A lysine at the start of a helix is the residue to know on this target. In the starting model three aspartates from one antibody loop crowd around it, and an exposed leucine sits right beside it. The target is a SAP domain-containing protein from Sauria, and SAP domains are small helical modules best known for binding DNA. The binder is an antibody Fv. Every verdict on binding below comes from a modelled interface score, and the structures are computed too; nothing here has been measured.

Target sequence: MSCSPVNVKKLKVSELKEELKKRRLSDKGLKADLMERLQAALDQEEAGGGAAVNPPPSRGRGGAAS

Starting binder, the first parent sequence: VH: QVQLQESGPGLVKPSETLSLTCTVSGGSVSSGNYYWGWIRQPPGKGLEWIGSIDDDRTTDYNPSLKSRVTISVDTSKNQFSLKMNSMTAADTAVYYCARGGELIFGASGYVTSSAFRYWGQGTLVTVSS VL: QSALTQPPSVSGAPGQRVAISCTGSSANIGAGNSVHWYQQLPRTAPKLLIYGNNKRPSGVPDRFSGSQSGTSASLVITGLQPEDEADYFCQSYDDSLDALVFGTGTKVTVL

Here is the predicted structure of the unmutated complex.
């Protein structure tokens, strides 16, 4: 996954769902729900100094990569 | 300042089709990233989402109503519409049109929300023989 | 059974704090779907108060606040005023129903 900015408001539903899947987030909801969810994830990645090349870590032992 | 106004019959006979239109002013039904929805409220009761249509013209319907609902957009008239077949007394309600997809604040800028910020005044539809 | 359950009524005196719960499940709020809140004054259309769990649209006083935790959400009104007497509804998306759902509604009474 490359470290490039995602412009949520320019994505179609299928693209929104793909970006959510990459992050292991739900792809259910209306288009606005998908946009809101993805933007929140992007904001968290930016605030936390984001490891943009890896998906969000799943719960488990032994920390996530990057 | 966008405004929404429902129009259509206030009385519908059982088994007939309800046809409502929402006229949009102060904005365009063709504007990007907005959702156009229909919500109803039986007298003295809560709100029920009927369905919505987004800027990609993707329709989403409440599955409990999906078999008898159609939502469409007429860009030339700046309107969106609801058709609901096979009306019964249980469908008596105030019907609202609404616009969602309002901007929310984020670290990367603004993004739309599925919340409905602008609502029409509502129109009572009574189903009676 | 409604997907989002709210207490039927809450009350408070002017100046007090009231809280309205919106109890969902793992299929809606617990799935990470945002919660929105609406105020409905008598014989009027709903008015958006809170979106995205905790954000206020312009024109909504900061005495209204929202939060979400687990499978539930809460709307808090501080400094309760007589004009806050209304019905309040939460809204979220339910992944199992494939539908937007509204809560059962709460009447706030100002004593």
């Amino acid at each position: 996954m490359s470290c490039s900015p995602v412009n949520v408001k320019k994505l179609k539903v299928s693209e929104l769902k793909e970006e959510l899947k990459k992050r292991r987030l739900s792809d259910k909801g209306l288009k606005a729900d998908l946009m809101e969810r993805l933007q929140a994830a992007l904001d968290q990645e930016e605030a936390g100094g984001g490891a943009a090349v890896n998906p969000p870590p799943s719960r488990g032992r032994g920390g996530a990569a990057s | 300042q966008v405004q929404l106004q429902e129009s259509g019959p206030g009385l519908v006979k059982p088994s007939e089709t309800l046809s409502l239109t929402c006229t949009v002013s102060g904005g365009s039904v063709s504007s990007g990233n907005y959702y156009w929805g229909w919500i109803r409220q039986p007298p003295g009761k809560g709100l029920e989402w009927i369905g919505s249509i987004d800027d990609d013209r993707t329709t989403d319907y409440n599955p409990s109503l999906k078999s008898r609902v159609t939502i469409s957009v007429d860009t030339s008239k700046n309107q969106f519409s609801l058709k609901m077949n096979s009306m019964t007394a249980a469908d008596t309600a105030v019907y609202y049109c609404a616009r969602g997809g309002e901007l929310i604040f984020g670290a990367s800028g603004y993004v739309t929300s599925s919340a409905f910020r602008y609502w029409g005044q509502g129109t009572l539809v009574t189903v009676s023989s | 059974q409604s997907a989002l359950t709210q207490p039927p009524s809450v009350s408070g005196a002017p100046g007090q704090r009231v809280a309205i719960s919106c109890t969902g499940s793992s299929a809606n709020i617990g799935a990470g779907n945002s919660v929105h809140w609406y105020q409905q004054l008598p014989r009027t259309a709903p008015k958006l108060l809170i979106y995205g769990n905790n954000k206020r649209p312009s024109g909504v006083p900061d005495r209204f606040s929202g939060s979400q935790s687990g499978t539930s959400a809460s709307l808090v009104i501080t400094g309760l005023q007589p004009e806050d007497e209304a019905d309040y509804f939460c809204q979220s998306y339910d992944d199992s129903l494939d539908a937007l759902v509204f809560g059962t509604g709460t009447k706030v009474t100002v004593l």

Numbering runs sequentially along each chain. The lysine is target K31 and the leucine is target L30. In VH, D54 packs against K31 while D55 and D56 form salt bridges with it, all from CDR-H2. W49 and D60 cover L30, and CDR-H1 places N33 on K9 and Y35 on A32. CDR-H3 reaches the helix carrying A32, D33, M35 and E36 through V111, T112 and S114. In VL, N33 and S34 hydrogen-bond to R37 and E36, and Y93, D95, D98 and L100 gather around K28, G29 and L30.

The first mutant is VH A107P/T112A, both in CDR-H3. Predicted binding is unchanged, and the parent sequence stays. T112 packs on target M35, and the smaller alanine still does. P107 gains only a slight contact with D43, where A107 had nothing steady. Trimming T112 probably costs little because the contact with M35 survives.

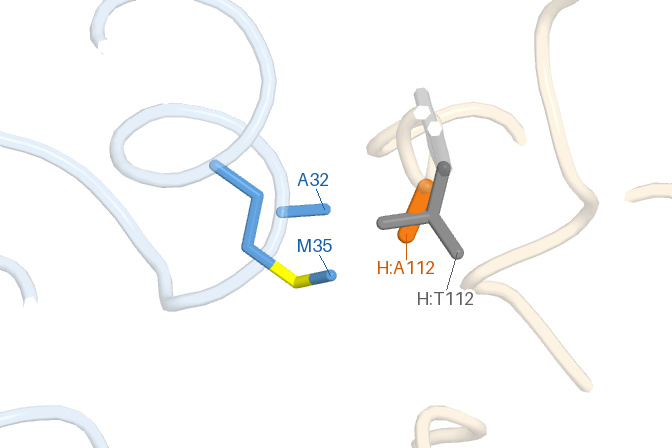
VH T112A, with the old side chain in gray, the new one in orange and target residues A32 and M35 in blue. Each close-up shows one of several predicted models, with close polar atoms joined by dashes; only those that persist from model to model count as bonds in the text.

Next comes VH S52A/D56K in CDR-H2. Predicted binding is strongly reduced, so the parent sequence is kept. S52 only grazes L30, but D56 forms a salt bridge with K31. The mutant has no confidently modelled pose, so its new contacts cannot be read. A likely reason is charge: lysine at 56 would repel K31 where aspartate attracted it.

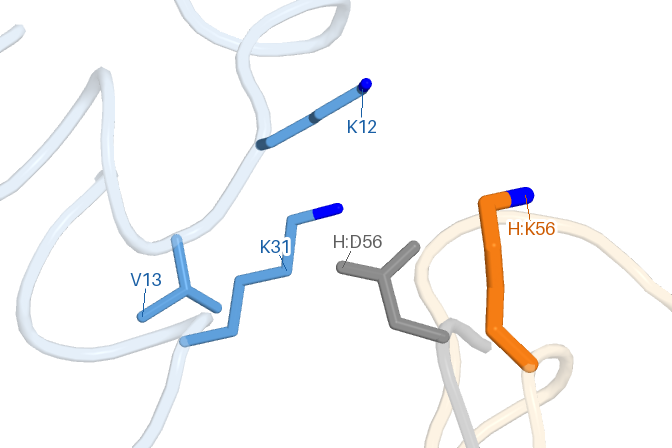
VH D56K beside target residues K12, V13 and K31.

VL D98K/L100T changes two CDR-L3 residues. Predicted binding is reduced and the mutant is dropped. In the parent sequence D98 pairs with K28 and L100 packs on L30; the mutant's own interface is not modelled with confidence. Both mutations look poorly matched to their neighbors, one setting lysine against lysine and the other giving up greasy surface near a leucine, but the pair cannot be separated.

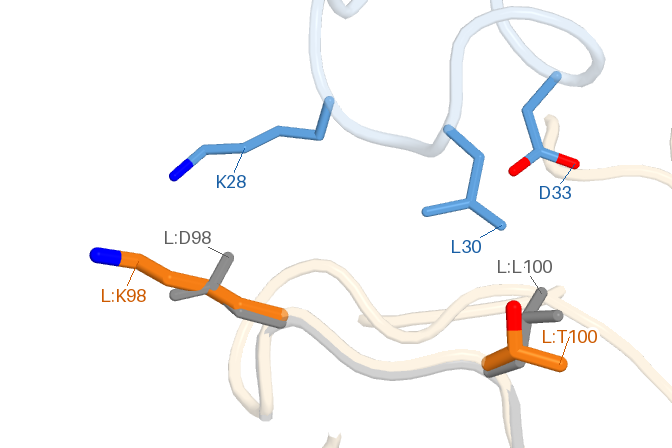
VL D98K and L100T, laid onto the earlier design's pose, with target residues K28, L30 and D33.

With VL S34L/D95G, predicted binding is again reduced, and the parent sequence does not change. S34 in CDR-L1 hydrogen-bonds to E36, and D95 in CDR-L3 packs on K28. Leucine has no polar side-chain group to offer E36, and glycine has no side chain to lay on K28, which may explain the loss. The mutant's pose is too uncertain to confirm it.

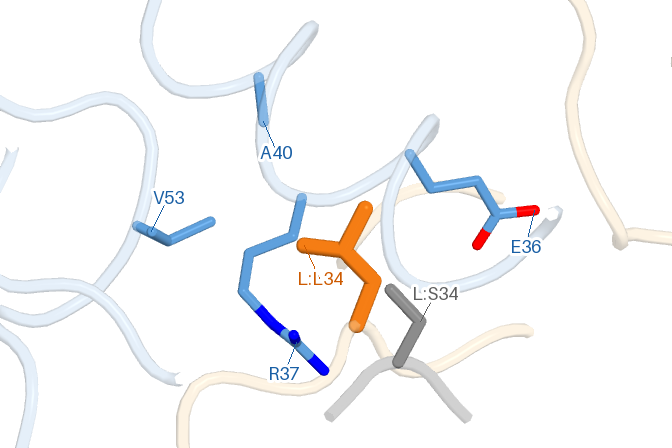
VL S34L near target residues E36, R37, A40 and V53.

VH N33E/S113V pairs a CDR-H1 mutation with one in CDR-H3. It is computed to be unfavorable and is not carried forward. That is instructive, because E33 keeps the packing on K9 and adds a salt bridge to it. V113 touches A32 and E36 as lightly as S113 did. The pose shifts, however, and Y35 no longer packs on A32, so the new charge pair may be bought at the expense of that contact.

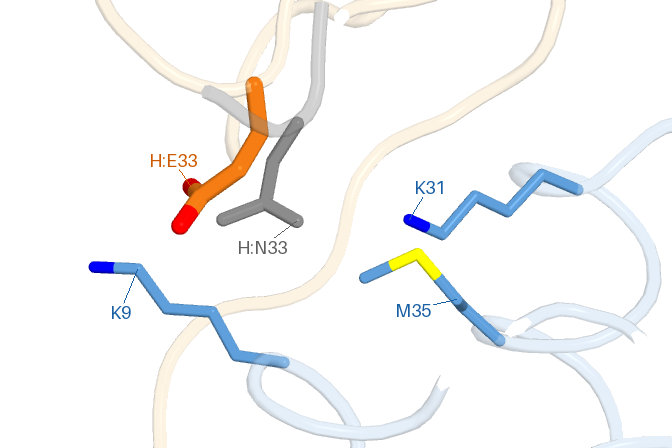
VH N33E with target residues K9, K31 and M35.

The same CDR-H1 position changes in VH N33T/D54L. Predicted binding is reduced, and the parent sequence holds. N33 packs on K9 and D54 on K31, and neither replacement can be placed with confidence. Leucine at 54 removes a negative charge beside a lysine, a plausible cause, though N33T may contribute as much.

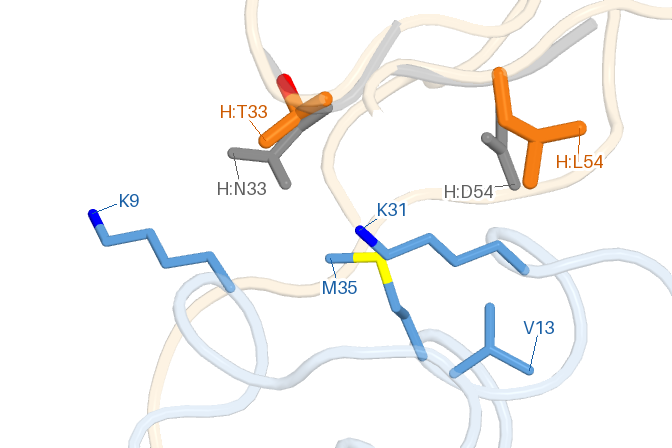
VH N33T and D54L, laid onto the earlier design's pose, around target residues K9, V13, K31 and M35.

For VL S34T/L100W, predicted binding is reduced and the mutant is set aside. S34 bonds to E36 and L100 packs on L30 before the change; afterwards no reliable pose is available. Threonine keeps the hydroxyl and tryptophan keeps a greasy surface, so chemistry alone does not say which mutation hurts. Extra bulk in one or both places is a possible culprit.

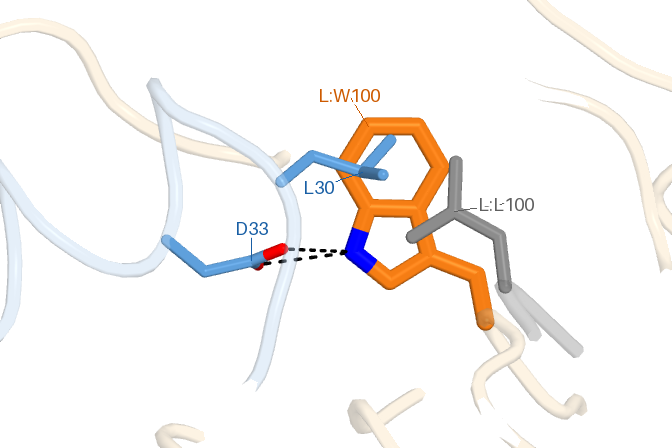
VL L100W facing target residues L30 and D33.

VH S108M/VL D95W touches both chains. It is computed to be strongly unfavorable, leaving the parent sequence in place. S108 merely brushes Q39, whereas D95 packs on K28. Tryptophan at 95 gives up the negative charge next to that lysine and adds much bulk, which may be the larger problem, but the mutant's contacts are not confidently modelled.

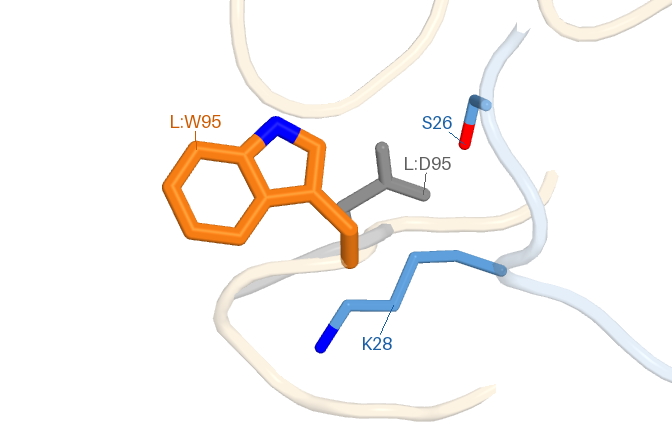
VL D95W, laid onto the earlier design's pose, near target residues S26 and K28.

VH I104Y/F116I lies wholly within CDR-H3. Predicted binding is improved, and this mutant becomes the parent sequence. Neither position has a steady target contact before or after, so the contacts do not explain the gain. The pose does shift, and an indirect effect through the loop is possible.

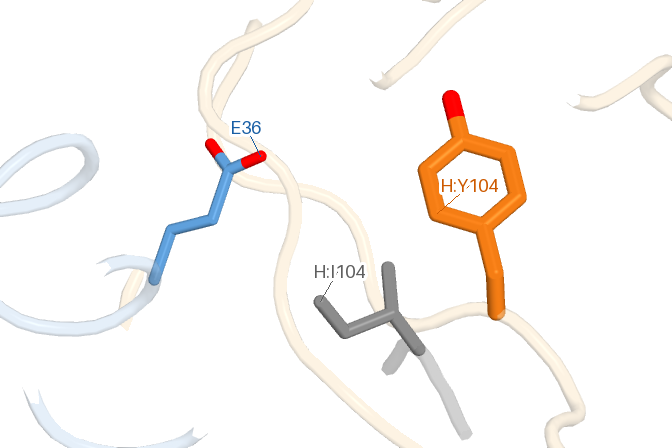
VH I104Y, with target residue E36 shown.

On the new parent sequence, VH D55A/G101F is tried. Predicted binding is strongly reduced, and the mutant goes no further. D55 forms a salt bridge with K31 that alanine cannot make. G101, in CDR-H3, lightly touches A32, and phenylalanine there is a large addition. Either could be responsible, and the mutant has no trustworthy pose to decide between them.

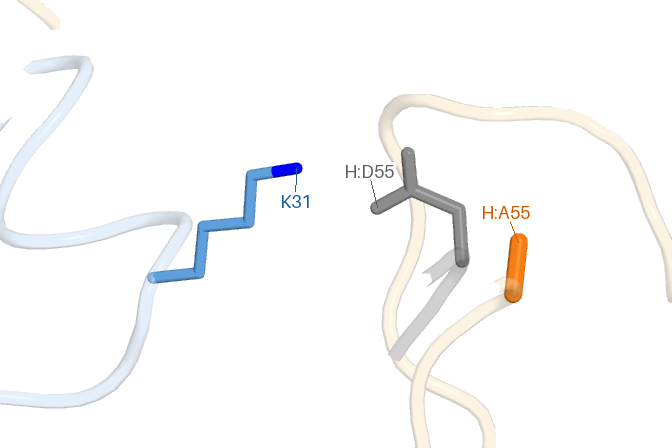
VH D55A, laid onto the earlier design's pose, beside target residue K31.

G101F returns in VH G101F/VL D98M. Once more predicted binding falls a long way, and the parent sequence stays. Methionine at 98 cannot keep the salt bridge with K28, and the pose is again not confident. The mutation shared with the previous mutant is G101F, which makes crowding near A32 a reasonable suspicion, not a proven cause.

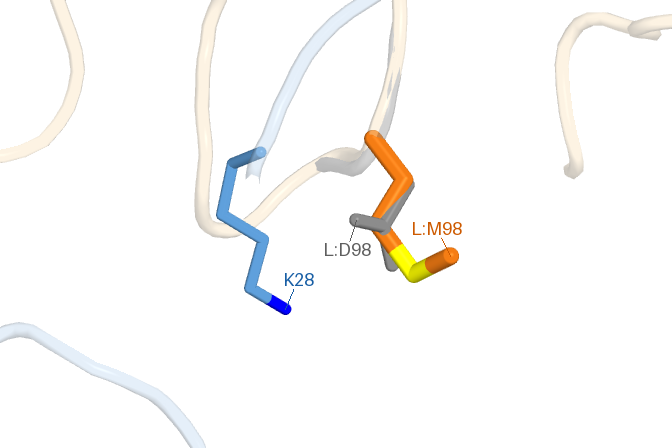
VL D98M, laid onto the earlier design's pose, beside target residue K28.

VH T58I/VL D95N follows. It is computed to be favorable and becomes the parent sequence. T58, in CDR-H2, has no steady target contact, and neither does I58. N95 still packs on K28, as D95 did. Asparagine is close to aspartate in size and stays polar, which may be why the contact tolerates losing the charge. What produces the gain is not visible in the contacts.

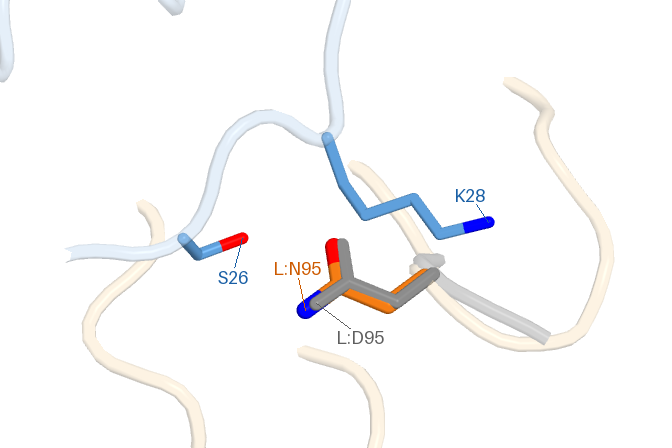
VL D95N with target residues S26 and K28.

The mutant VH T112H/VL N33Y has a richer list of contacts, yet predicted binding is strongly reduced and the parent sequence remains. H112 still packs on M35. Y33 keeps the hydrogen bond to R37, adds one to the backbone of K28, and packs on K28 and D33. Elsewhere VH N33 bonds to K31, D56 to the backbone of V13, and Y110 packs on K9. Against that, Y35 loses A32, and S114 loses its packing on A32 and D33. The larger tyrosine may have forced the shift that costs those contacts.

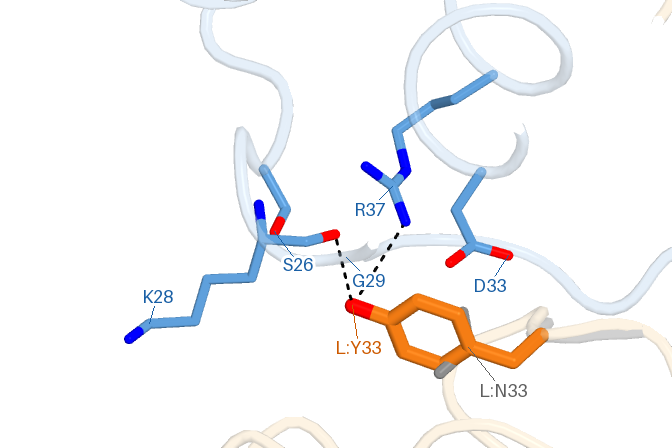
VL N33Y, with the old binder laid onto the new pose, around target residues S26, K28, G29, D33 and R37.

VH S113G/VL L100M leaves predicted binding unchanged, and the parent sequence is retained. G113 still lightly touches A32 and E36, and now D33, while M100 has a weaker hold on L30 than L100 had. The pose moves: V111 packs on M35 and E36, but T112 loses M35 and S114 loses its packing on A32 and D33. Gains and losses may simply offset each other.

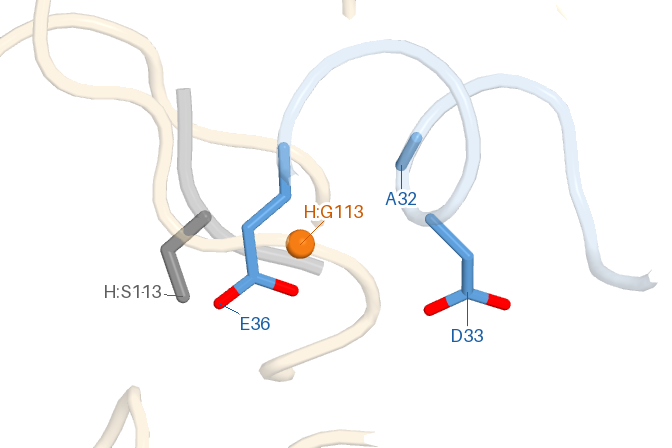
VH S113G near target residues A32, D33 and E36.

VH T112F/VL L100W puts an aromatic residue into each chain's third CDR. Predicted binding is improved, and the mutant becomes the parent sequence. T112 packed on M35 alone; F112 packs on A32, M35 and E36. W100 keeps L30 and adds packing and a hydrogen bond to D33. S113 also gains a hydrogen bond to E36. Y35 gives up L30 and D98 gives up its salt bridge with K28, so the broader aromatic contact probably outweighs those losses, though the two mutations are not separated.

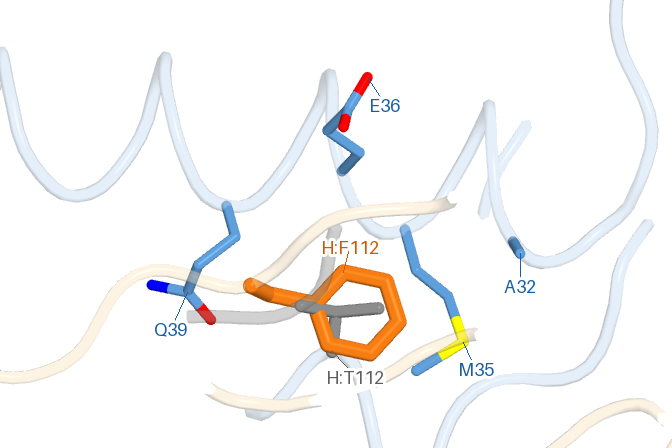
VH T112F, with the old binder laid onto the new pose, against target residues A32, M35, E36 and Q39.

That mutant is the best design overall, with predicted binding strongly improved over the start and a confidently modelled interface. It carries VH T58I/I104Y/T112F/F116I and VL D95N/L100W.

Final binder: VH: QVQLQESGPGLVKPSETLSLTCTVSGGSVSSGNYYWGWIRQPPGKGLEWIGSIDDDRITDYNPSLKSRVTISVDTSKNQFSLKMNSMTAADTAVYYCARGGELYFGASGYVFSSAIRYWGQGTLVTVSS VL: QSALTQPPSVSGAPGQRVAISCTGSSANIGAGNSVHWYQQLPRTAPKLLIYGNNKRPSGVPDRFSGSQSGTSASLVITGLQPEDEADYFCQSYDNSLDAWVFGTGTKVTVL

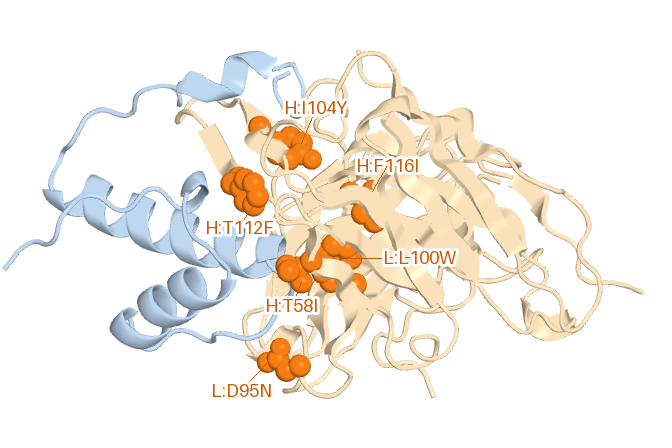
The whole final complex, with the target in pale blue, the binder in pale orange and the side chains that differ from the start as orange spheres.

The predictions favor a binder that answers this target's lysines with acid and its small greasy patch with aromatic surface. Keep D54, D55 and D56 of VH around K31; in the final model D56 also reaches K12. Every mutant that replaces one of them is predicted to be worse, though each carries a second mutation. Keep N33 of VH, which sits on K9 and M35: glutamate and threonine both appear only in weaker mutants, even when glutamate gains a salt bridge.

At VH 112, size seems to help. Alanine is tolerated, and phenylalanine spreads over A32, M35 and E36 in an improved pair. S114 was never varied, but its bonds to D33 and E36 argue for leaving it alone. In VL, small polar residues at N33 and S34 suit R37 and E36, and the larger replacements tried there all sit in weaker mutants. Position 95 wants a compact polar residue against K28; asparagine serves, while glycine and tryptophan appear only in losing pairs.

Position 100 depends on context. Tryptophan is in one reduced mutant and one improved one, so it is best kept together with F112. The D98 salt bridge to K28 looks useful but not essential, since the best design lacks it. Avoid lysine facing the target's lysines, and avoid bulk at VH G101, where phenylalanine accompanies two large losses. Finally, do not judge a mutant by its number of contacts: new ones can come with a shifted pose that gives up Y35 or S114 packing on the helix.